The starting design is a nanobody modelled against a nucleotidyltransferase domain-containing protein from Bacillota.

Target sequence: MKPSEILSITSDEYQNVLGKNLCGIYIHGSLAFGCFNWNKSDIDFLVVVYENLTQAQKEALIRTLLRLNQAAPPKGFEMSVVLYGDCKDFNHPTPFQLHFSNAHIKEIVGNLSKYCRTMNGTDCDLAAHFTVVKKVGIVQYGKPIGREIYAY

Starting design: DVQLVESGGGLVQPGGSLRLSCAASGFPEYINAMGWFRQAPGKEREFIGAIRSLDGSTYYAISERGRFTISRDNSKNTLYLQMNSLRPEDTAVYYCAATFINLDLDKIPREDLYWGQGTLVTVSS

A model of the two together, with the target as the first chain:
């Protein structure tokens, strides 16, 4: 399955889970730079929402990626969910609502409910991800990048 | 919590057959591949073969030449190893393993695999 097909399925399911809370889904990393390598790259994307995710929404977003991981690159996905309000101010480090990567799979499959309750924090790299999204990011779904992600 | 529980080991005569089972629980629907390893006394754990969840394809270590067959019953989330024409050198602890990463099971570092406790197979007169 190609990265574009995987991202299309992810987008459709995330739209169903998040509804009007979903501002947009934005591709970054090697796919956005045009240097994607199946064996060496993950699929990097940012999910922007207007309001905090519920526990049920967090679990649903993770289950989508666990299922799609069977058809994804060996490096899998790098996904973060951030609030729209936090995209305006580039706080260092930037808060996130949810994160998924292969590095966390053991915690996720060990206890998904606990992972979603306790997974929170900030990420020093998110400001760089916002910059990449603004310059070369691909809008998978939602509001245009310059208008919604970079409102300042 | 992911668990893999092997069963079906025991004592069998040379030339005999045995079927091992591995029941998976704790998110078995997200497992990308399952397979079998074995560890004979004094030897390193060796890959036998695996099955991919995506397409049900199987692959085996080069040293395995048609005596062993891997299958999976998705309705029971159970992996099987059918072993035929057993020899004394097949005596080992047999381990079920699983991964959630889309990579062949034998290419994943052993510490990153999920393991069962193992089941002992003894082939002796």
């Amino acid at each position: 399955m190609k990265p574009s097909e995987i991202l299309s399925i992810t987008s459709d399911e995330y739209q169903n889970v998040l509804g009007k809370n979903l501002c947009g889904i934005y591709i970054h990393g090697s796919l956005a730079f045009g240097c994607f390598n199946w064996n060496k790259s993950d699929i990097d994307f940012l999910v922007v929402v207007y309001e905090n995710l519920t526990q049920a929404q967090k679990e649903a977003l993770i289950r989508t990626l666990l299922r799609l991981n069977q058809a994804a690159p060996p490096k899998g996905f790098e996904m973060s969910v951030v609030l729209y309000g936090d995209c305006k101010d580039f706080n260092h480090p930037t808060p996130f609502q949810l994160h998924f990567s292969n590095a966390h799979i053991k915690e996720i499959v060990g206890n998904l409910s606990k992972y979603c309750r306790t997974m929170n924090g900030t990420d020093c790299d998110l400001a760089a991800h916002f910059t990449v999204v603004k310059k070369v990011g691909i809008v998978q779904y939602g509001k245009p990048i310059g208008r919604e992600i970079y409102a300042y | 919590d992911v668990q893999l529980v092997e069963s079906g080991g025991g004592l069998v005569q040379p030339g005999g057959s045995l079927r091992l089972s591995c029941a998976a629980s704790g998110f078995p629907e997200y497992i990308n591949a399952m397979g079998w390893f074995r560890q004979a006394p004094g030897k390193e754990r060796e890959f036998i073969g695996a099955i991919r969840s995506l397409d049900g394809s199987t692959y085996y270590a080069i040293s395995e030449r048609g005596r062993f067959t891997i299958s999976r019953d998705n309705s029971k989330n159970t992996l099987y190893l059918q072993m035929n024409s057993l020899r004394p050198e097949d005596t080992a602890v047999y381990y079920c393993a699983a991964t959630f990463i889309n990579l062949d099971l034998d290419k994943i570092p052993r510490e990153d695999l999920y393991w069962g406790q193992g089941t002992l197979v003894t082939v002796s007169s």

Structures and changes in binding are all computed, with nothing measured in the lab. Residues are numbered sequentially along each chain, not by an antibody scheme.

The binder's CDR1 loop lies along one target helix. There Y30 rests against target R63, L66 and R67, while the backbones of binder E29 and I31 hydrogen-bond to target Q70. In CDR3, I101 and L103 meet the loop that follows this helix, at target P74. A second helical stretch presents target V109, around which the binder gathers V2, F27, F100 and Y114.

The first step is R52→K, at a CDR2 residue with no steady target contact. If tested, it is predicted to come out ahead of the start, and it becomes the working design. Lysine makes no steady contact either, but binder L54 now meets target A71 and binder N32 hydrogen-bonds to the backbone of target N69, while binder Y114 leaves target K106. The benefit is probably indirect, through how the loops settle.

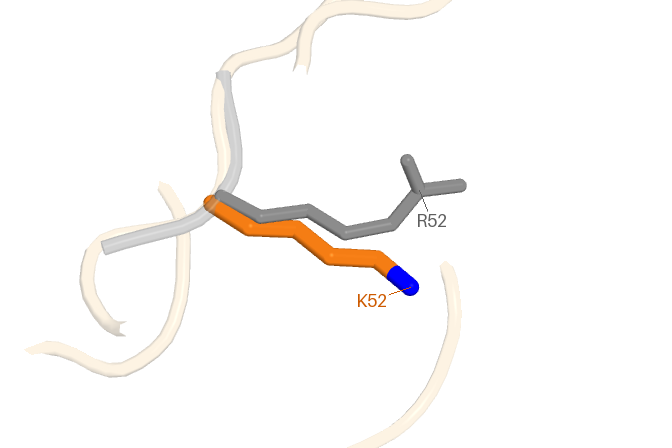
R52→K, with no target residue near enough to draw; close-ups show the old side chain gray, the new one orange and target residues blue. Each close-up shows one of several predicted models, with close polar atoms joined by dashes; a bond that most other predictions lack is treated as absent in the text.

Next, K52→R restores the arginine, alongside S53→G at a serine that grazes target Q70. The computed verdict is strongly detrimental. Glycine still grazes that glutamine, but both contacts just gained disappear, as does the hydrogen bond from binder Y30 to target R63. Glycine may loosen CDR2, though its effect is not separated from the reversal.

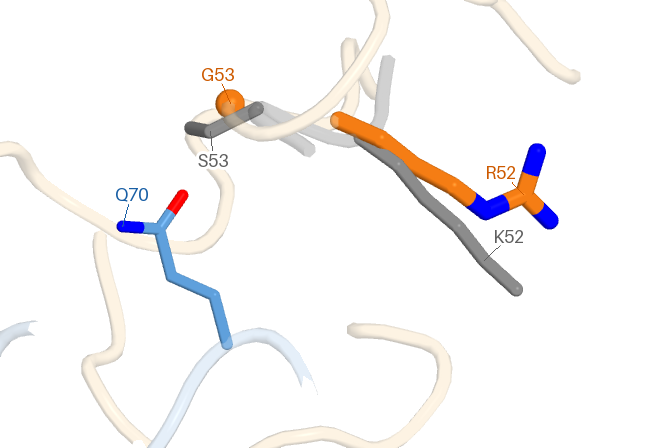
S53→G and K52→R, with target Q70.

P28→T changes a residue without steady contact, and is paired with F100→Y, whose ring lies on target I105 and V109 and whose backbone bonds to target N69. In the modelled complex this variant binds more favorably, so both edits are carried forward. Tyrosine keeps those contacts, and threonine adds none. Elsewhere, binder D1 engages target V109 and G110 more fully and binder F27 reaches target L66, though binder N32 loses its hydrogen bond. Either edit could be responsible.

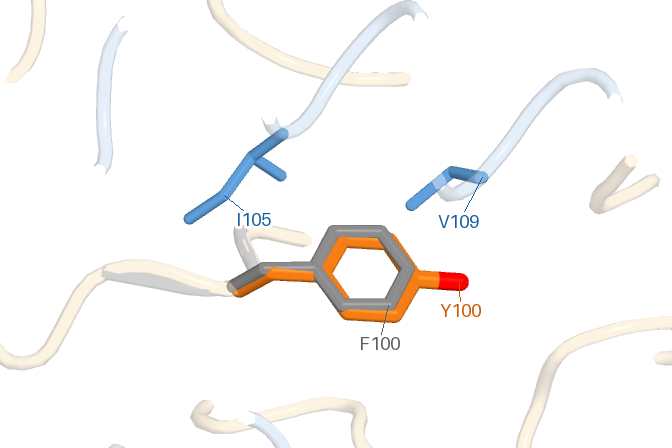
F100→Y beside target I105 and V109.

L54→V shortens the leucine resting on target A71. The predicted complex is looser than with the working design. Valine finds no steady partner, probably because it cannot reach the small alanine.

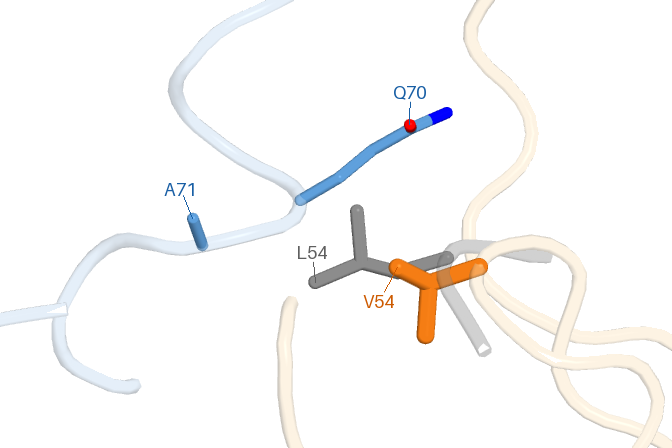
L54→V with target Q70 and A71.

Y30→F removes the hydroxyl from the tyrosine that hydrogen-bonds to target R63, while R110→L changes a CDR3 residue with no lasting target contact. This pair is expected to fall behind the working design. Phenylalanine still lies against target R63, L66 and R67, but the hydrogen bond goes, and binder L54 leaves target A71. The missing bond is a plausible cause, although the new leucine, also out of contact, may contribute.

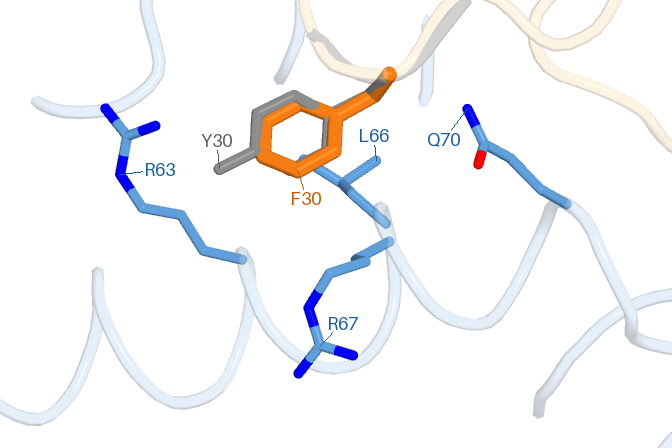
Y30→F among target R63, L66, R67 and Q70.

Y30→L and Y100→R together replace the ring on target R63, L66 and R67 and the ring on target I105 and V109. The prediction is heavily unfavorable. No reliable placement of the binder emerges, so new contacts cannot be read. Stripping aromatic surface from both patches probably costs too much packing.

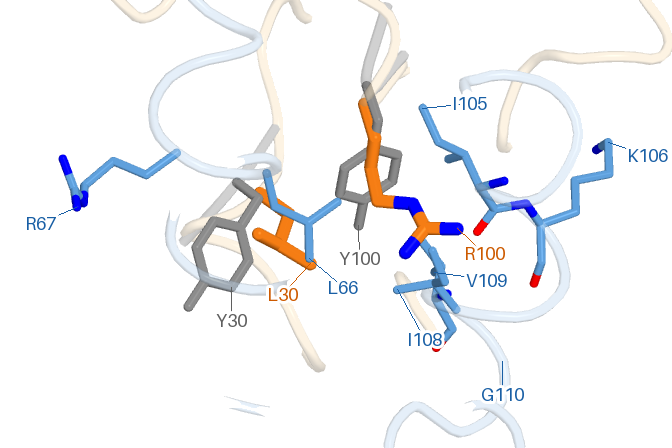
Y30→L and Y100→R laid onto the earlier pose, near target L66, R67, I105 and V109.

N102→T alters the binder asparagine that hydrogen-bonds to the backbone of target Q70 and A72. As modelled, the variant binds far less favorably than the working design, and its position on the target is uncertain. Threonine is shorter and branches near the backbone, so it probably cannot reproduce the amide's bonding geometry.

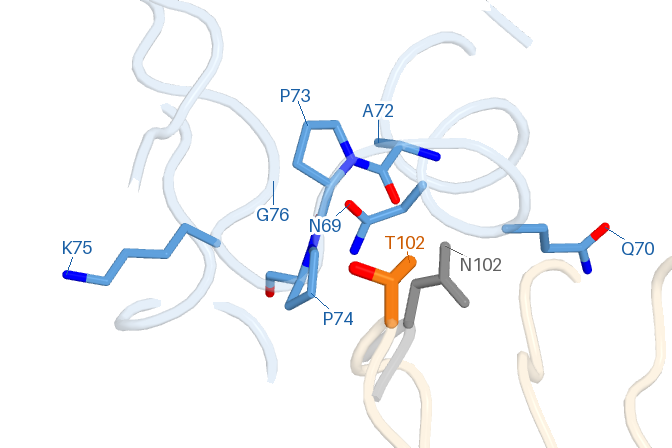
Binder N102→T overlaid on the earlier pose, with target N69, Q70 and A72 through G76.

The next step combines I101→L, at a residue brushing the target's N69, P74, N102 and I105, with L113→D, at one brushing target K106. The complex is predicted to be looser. Leucine settles against target N102, the aspartate makes a backbone hydrogen bond to target K106, and binder Y114 returns to that lysine. These added contacts do not explain the decline.

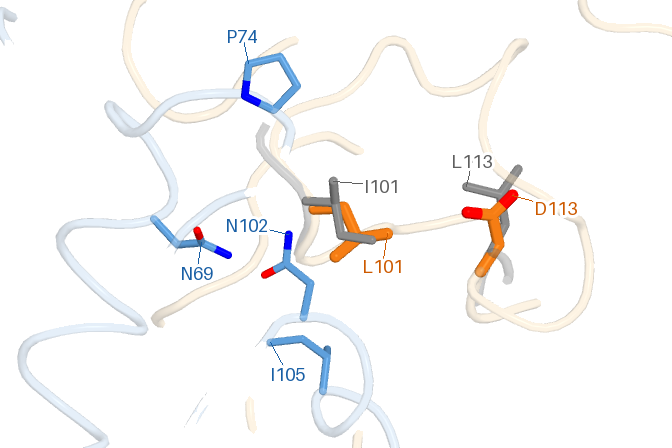
I101→L and L113→D, with target N69, P74, N102 and I105.

Y30→R swaps out the tyrosine lying across target R63, L66 and R67. If tested, it is expected to finish far behind the working design. The binder has no dependable pose. A positive charge placed beside two target arginines is a likely problem, on top of losing the ring.

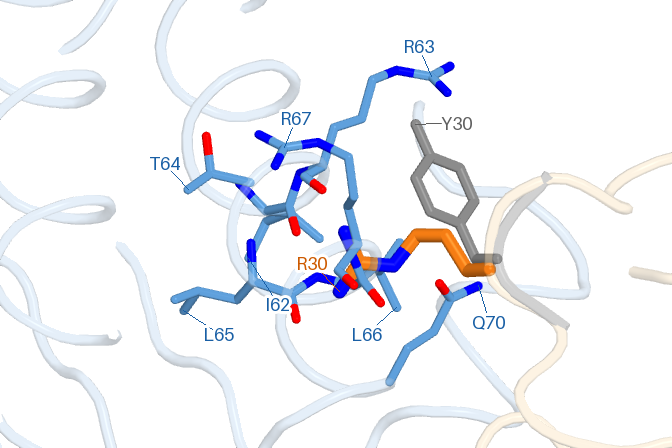
Y30→R superimposed on the earlier pose, with target I62 through R67 and Q70.

Y100→V puts a small hydrophobic side chain in place of the ring covering target I105 and V109. The computed effect is severely detrimental, and again the binder cannot be placed with confidence. Hydrophobicity alone seems insufficient here: the patch probably needs a ring's reach and breadth.

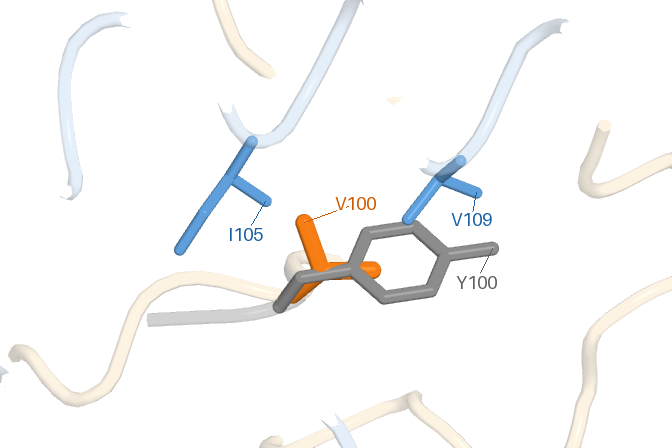
Y100→V with target I105 and V109.

L103→Y introduces a ring where leucine leans on target P74. In the modelled complex it binds about as favorably as the working design, which keeps its leucine. Tyrosine leans on the same proline, suggesting that either side chain supplies enough nonpolar surface.

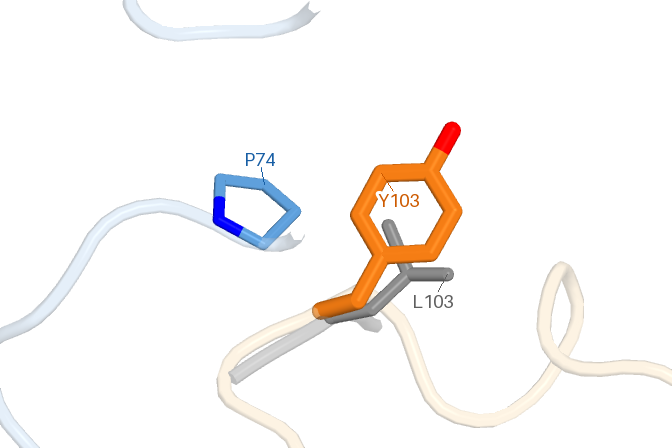
L103→Y next to target P74.

N32→Q lengthens a CDR1 side chain that only skims target N69 and Q70. The predicted complex is less tight than with the working design. Glutamine presses against both and hydrogen-bonds to the backbone of target L66 and Q70, and binder L54 also reaches target Q70. However, binder I31 loses its backbone bond to that residue. The longer side chain may buy its contacts by disturbing a better arrangement.

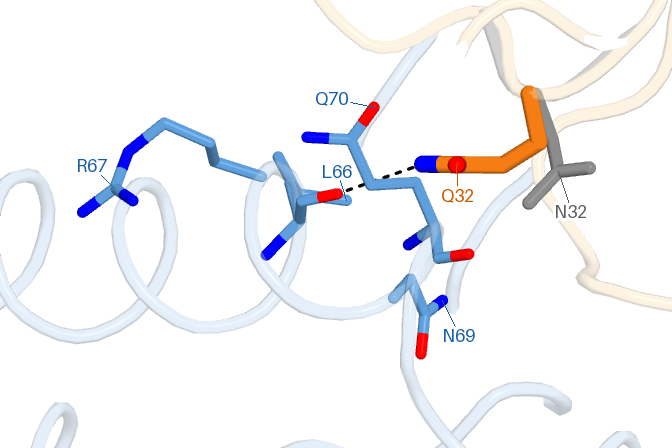
N32→Q with target L66, R67, N69 and Q70.

I101→L now comes alone, changing the isoleucine in light contact with target N69, P74, N102 and I105. It is predicted to trail the working design by a wide margin. Leucine packs against target N102 and I105, and binder N32 against target Q70, but binder D1 and Y114 lose their packing on target G110 and V109, respectively. The different branching may shift how the binder sits. Since the earlier pair fares less badly, L113→D may partly compensate there.

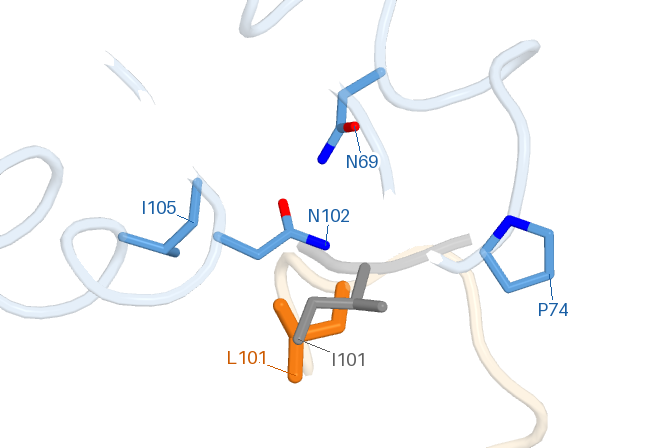
I101→L among target N69, P74, N102 and I105.

L54→T places a small polar residue where leucine meets target A71. The verdict from the prediction is a large loss. Threonine touches target Q70 instead. Like valine, it gives up the alanine, which supports the idea that this position needs leucine's nonpolar reach.

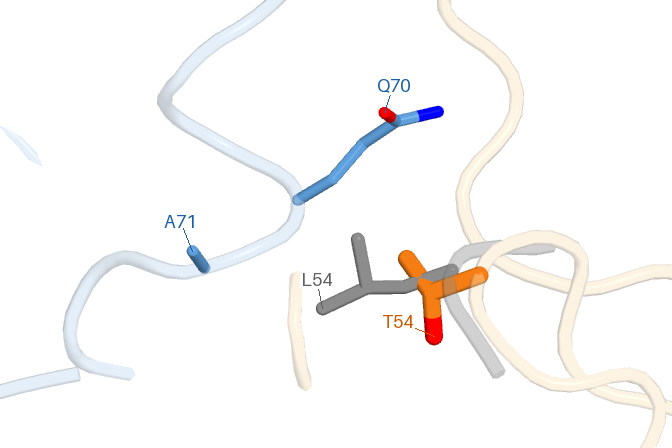
L54→T beside target Q70 and A71.

F27→L replaces the ring spanning target L66 and V109. In the computed complex, binding is much less favorable. Leucine holds only target V109, and binder D1 loses its backbone bond to that residue, although binder Y114 picks up target K106. The ring probably matters because it bridges the two helical stretches.

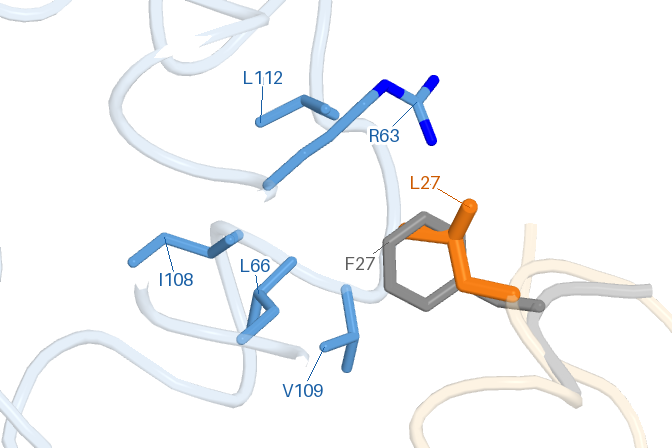
F27→L with target R63, L66, I108, V109 and L112.

N32→A trims the asparagine skimming target N69 and Q70 to a methyl group. The complex is predicted to be tighter than with the working design, and the edit is kept. Alanine fits against target Q70 while binder I31 retains its backbone bond. Together with the glutamine result, this suggests a snug spot better served by a small side chain than by an amide.

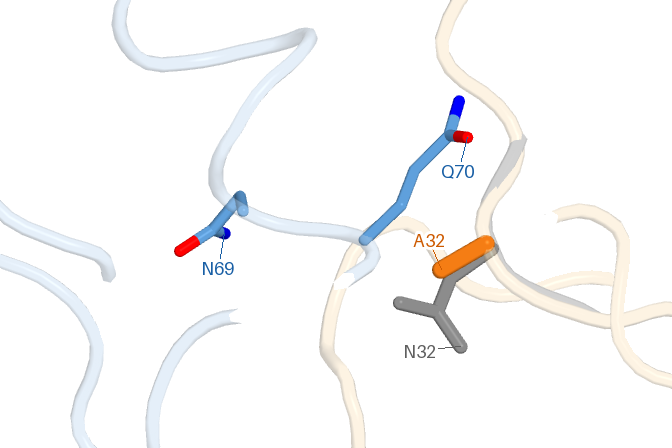
N32→A with target N69 and Q70.

The best design overall carries P28→T, N32→A, R52→K and F100→Y, and is predicted to bind far better than the start.

Its sequence is: DVQLVESGGGLVQPGGSLRLSCAASGFTEYIAAMGWFRQAPGKEREFIGAIKSLDGSTYYAISERGRFTISRDNSKNTLYLQMNSLRPEDTAVYYCAATYINLDLDKIPREDLYWGQGTLVTVSS

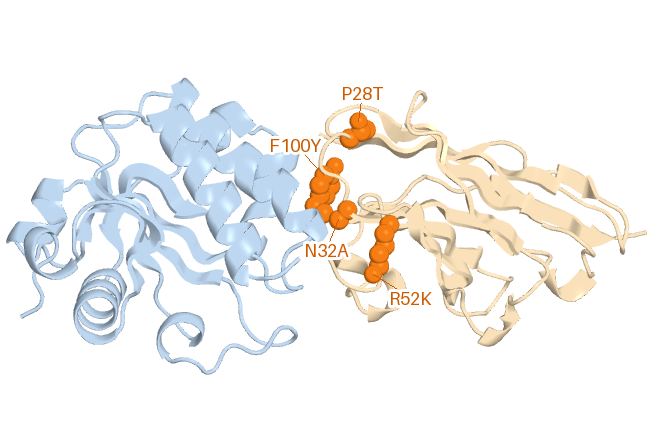
The whole final complex, with the target pale blue, the binder pale orange and side chains that differ from the start as orange spheres.

Against this target, the predictions favor three aromatic anchors on the binder: F27 bridging target L66 and V109, Y30 packing along the helix and hydrogen-bonding to target R63, and Y100 covering target I105 and V109. Around target Q70, they favor backbone hydrogen bonds from CDR1, a small alanine at binder position 32 and an asparagine at binder position 102 that can bond to the target backbone. The binder also does best with leucine at 54 to reach target A71, isoleucine over leucine at 101, and lysine over arginine at 52, while position 103 accepts leucine or tyrosine against target P74.

The predictions argue against shrinking the anchors or replacing them with arginine, shortening binder L54, and lengthening the side chain at binder position 32. They also caution against judging an edit by its new contacts alone, since a side chain can touch more of the target while the design as a whole fares worse.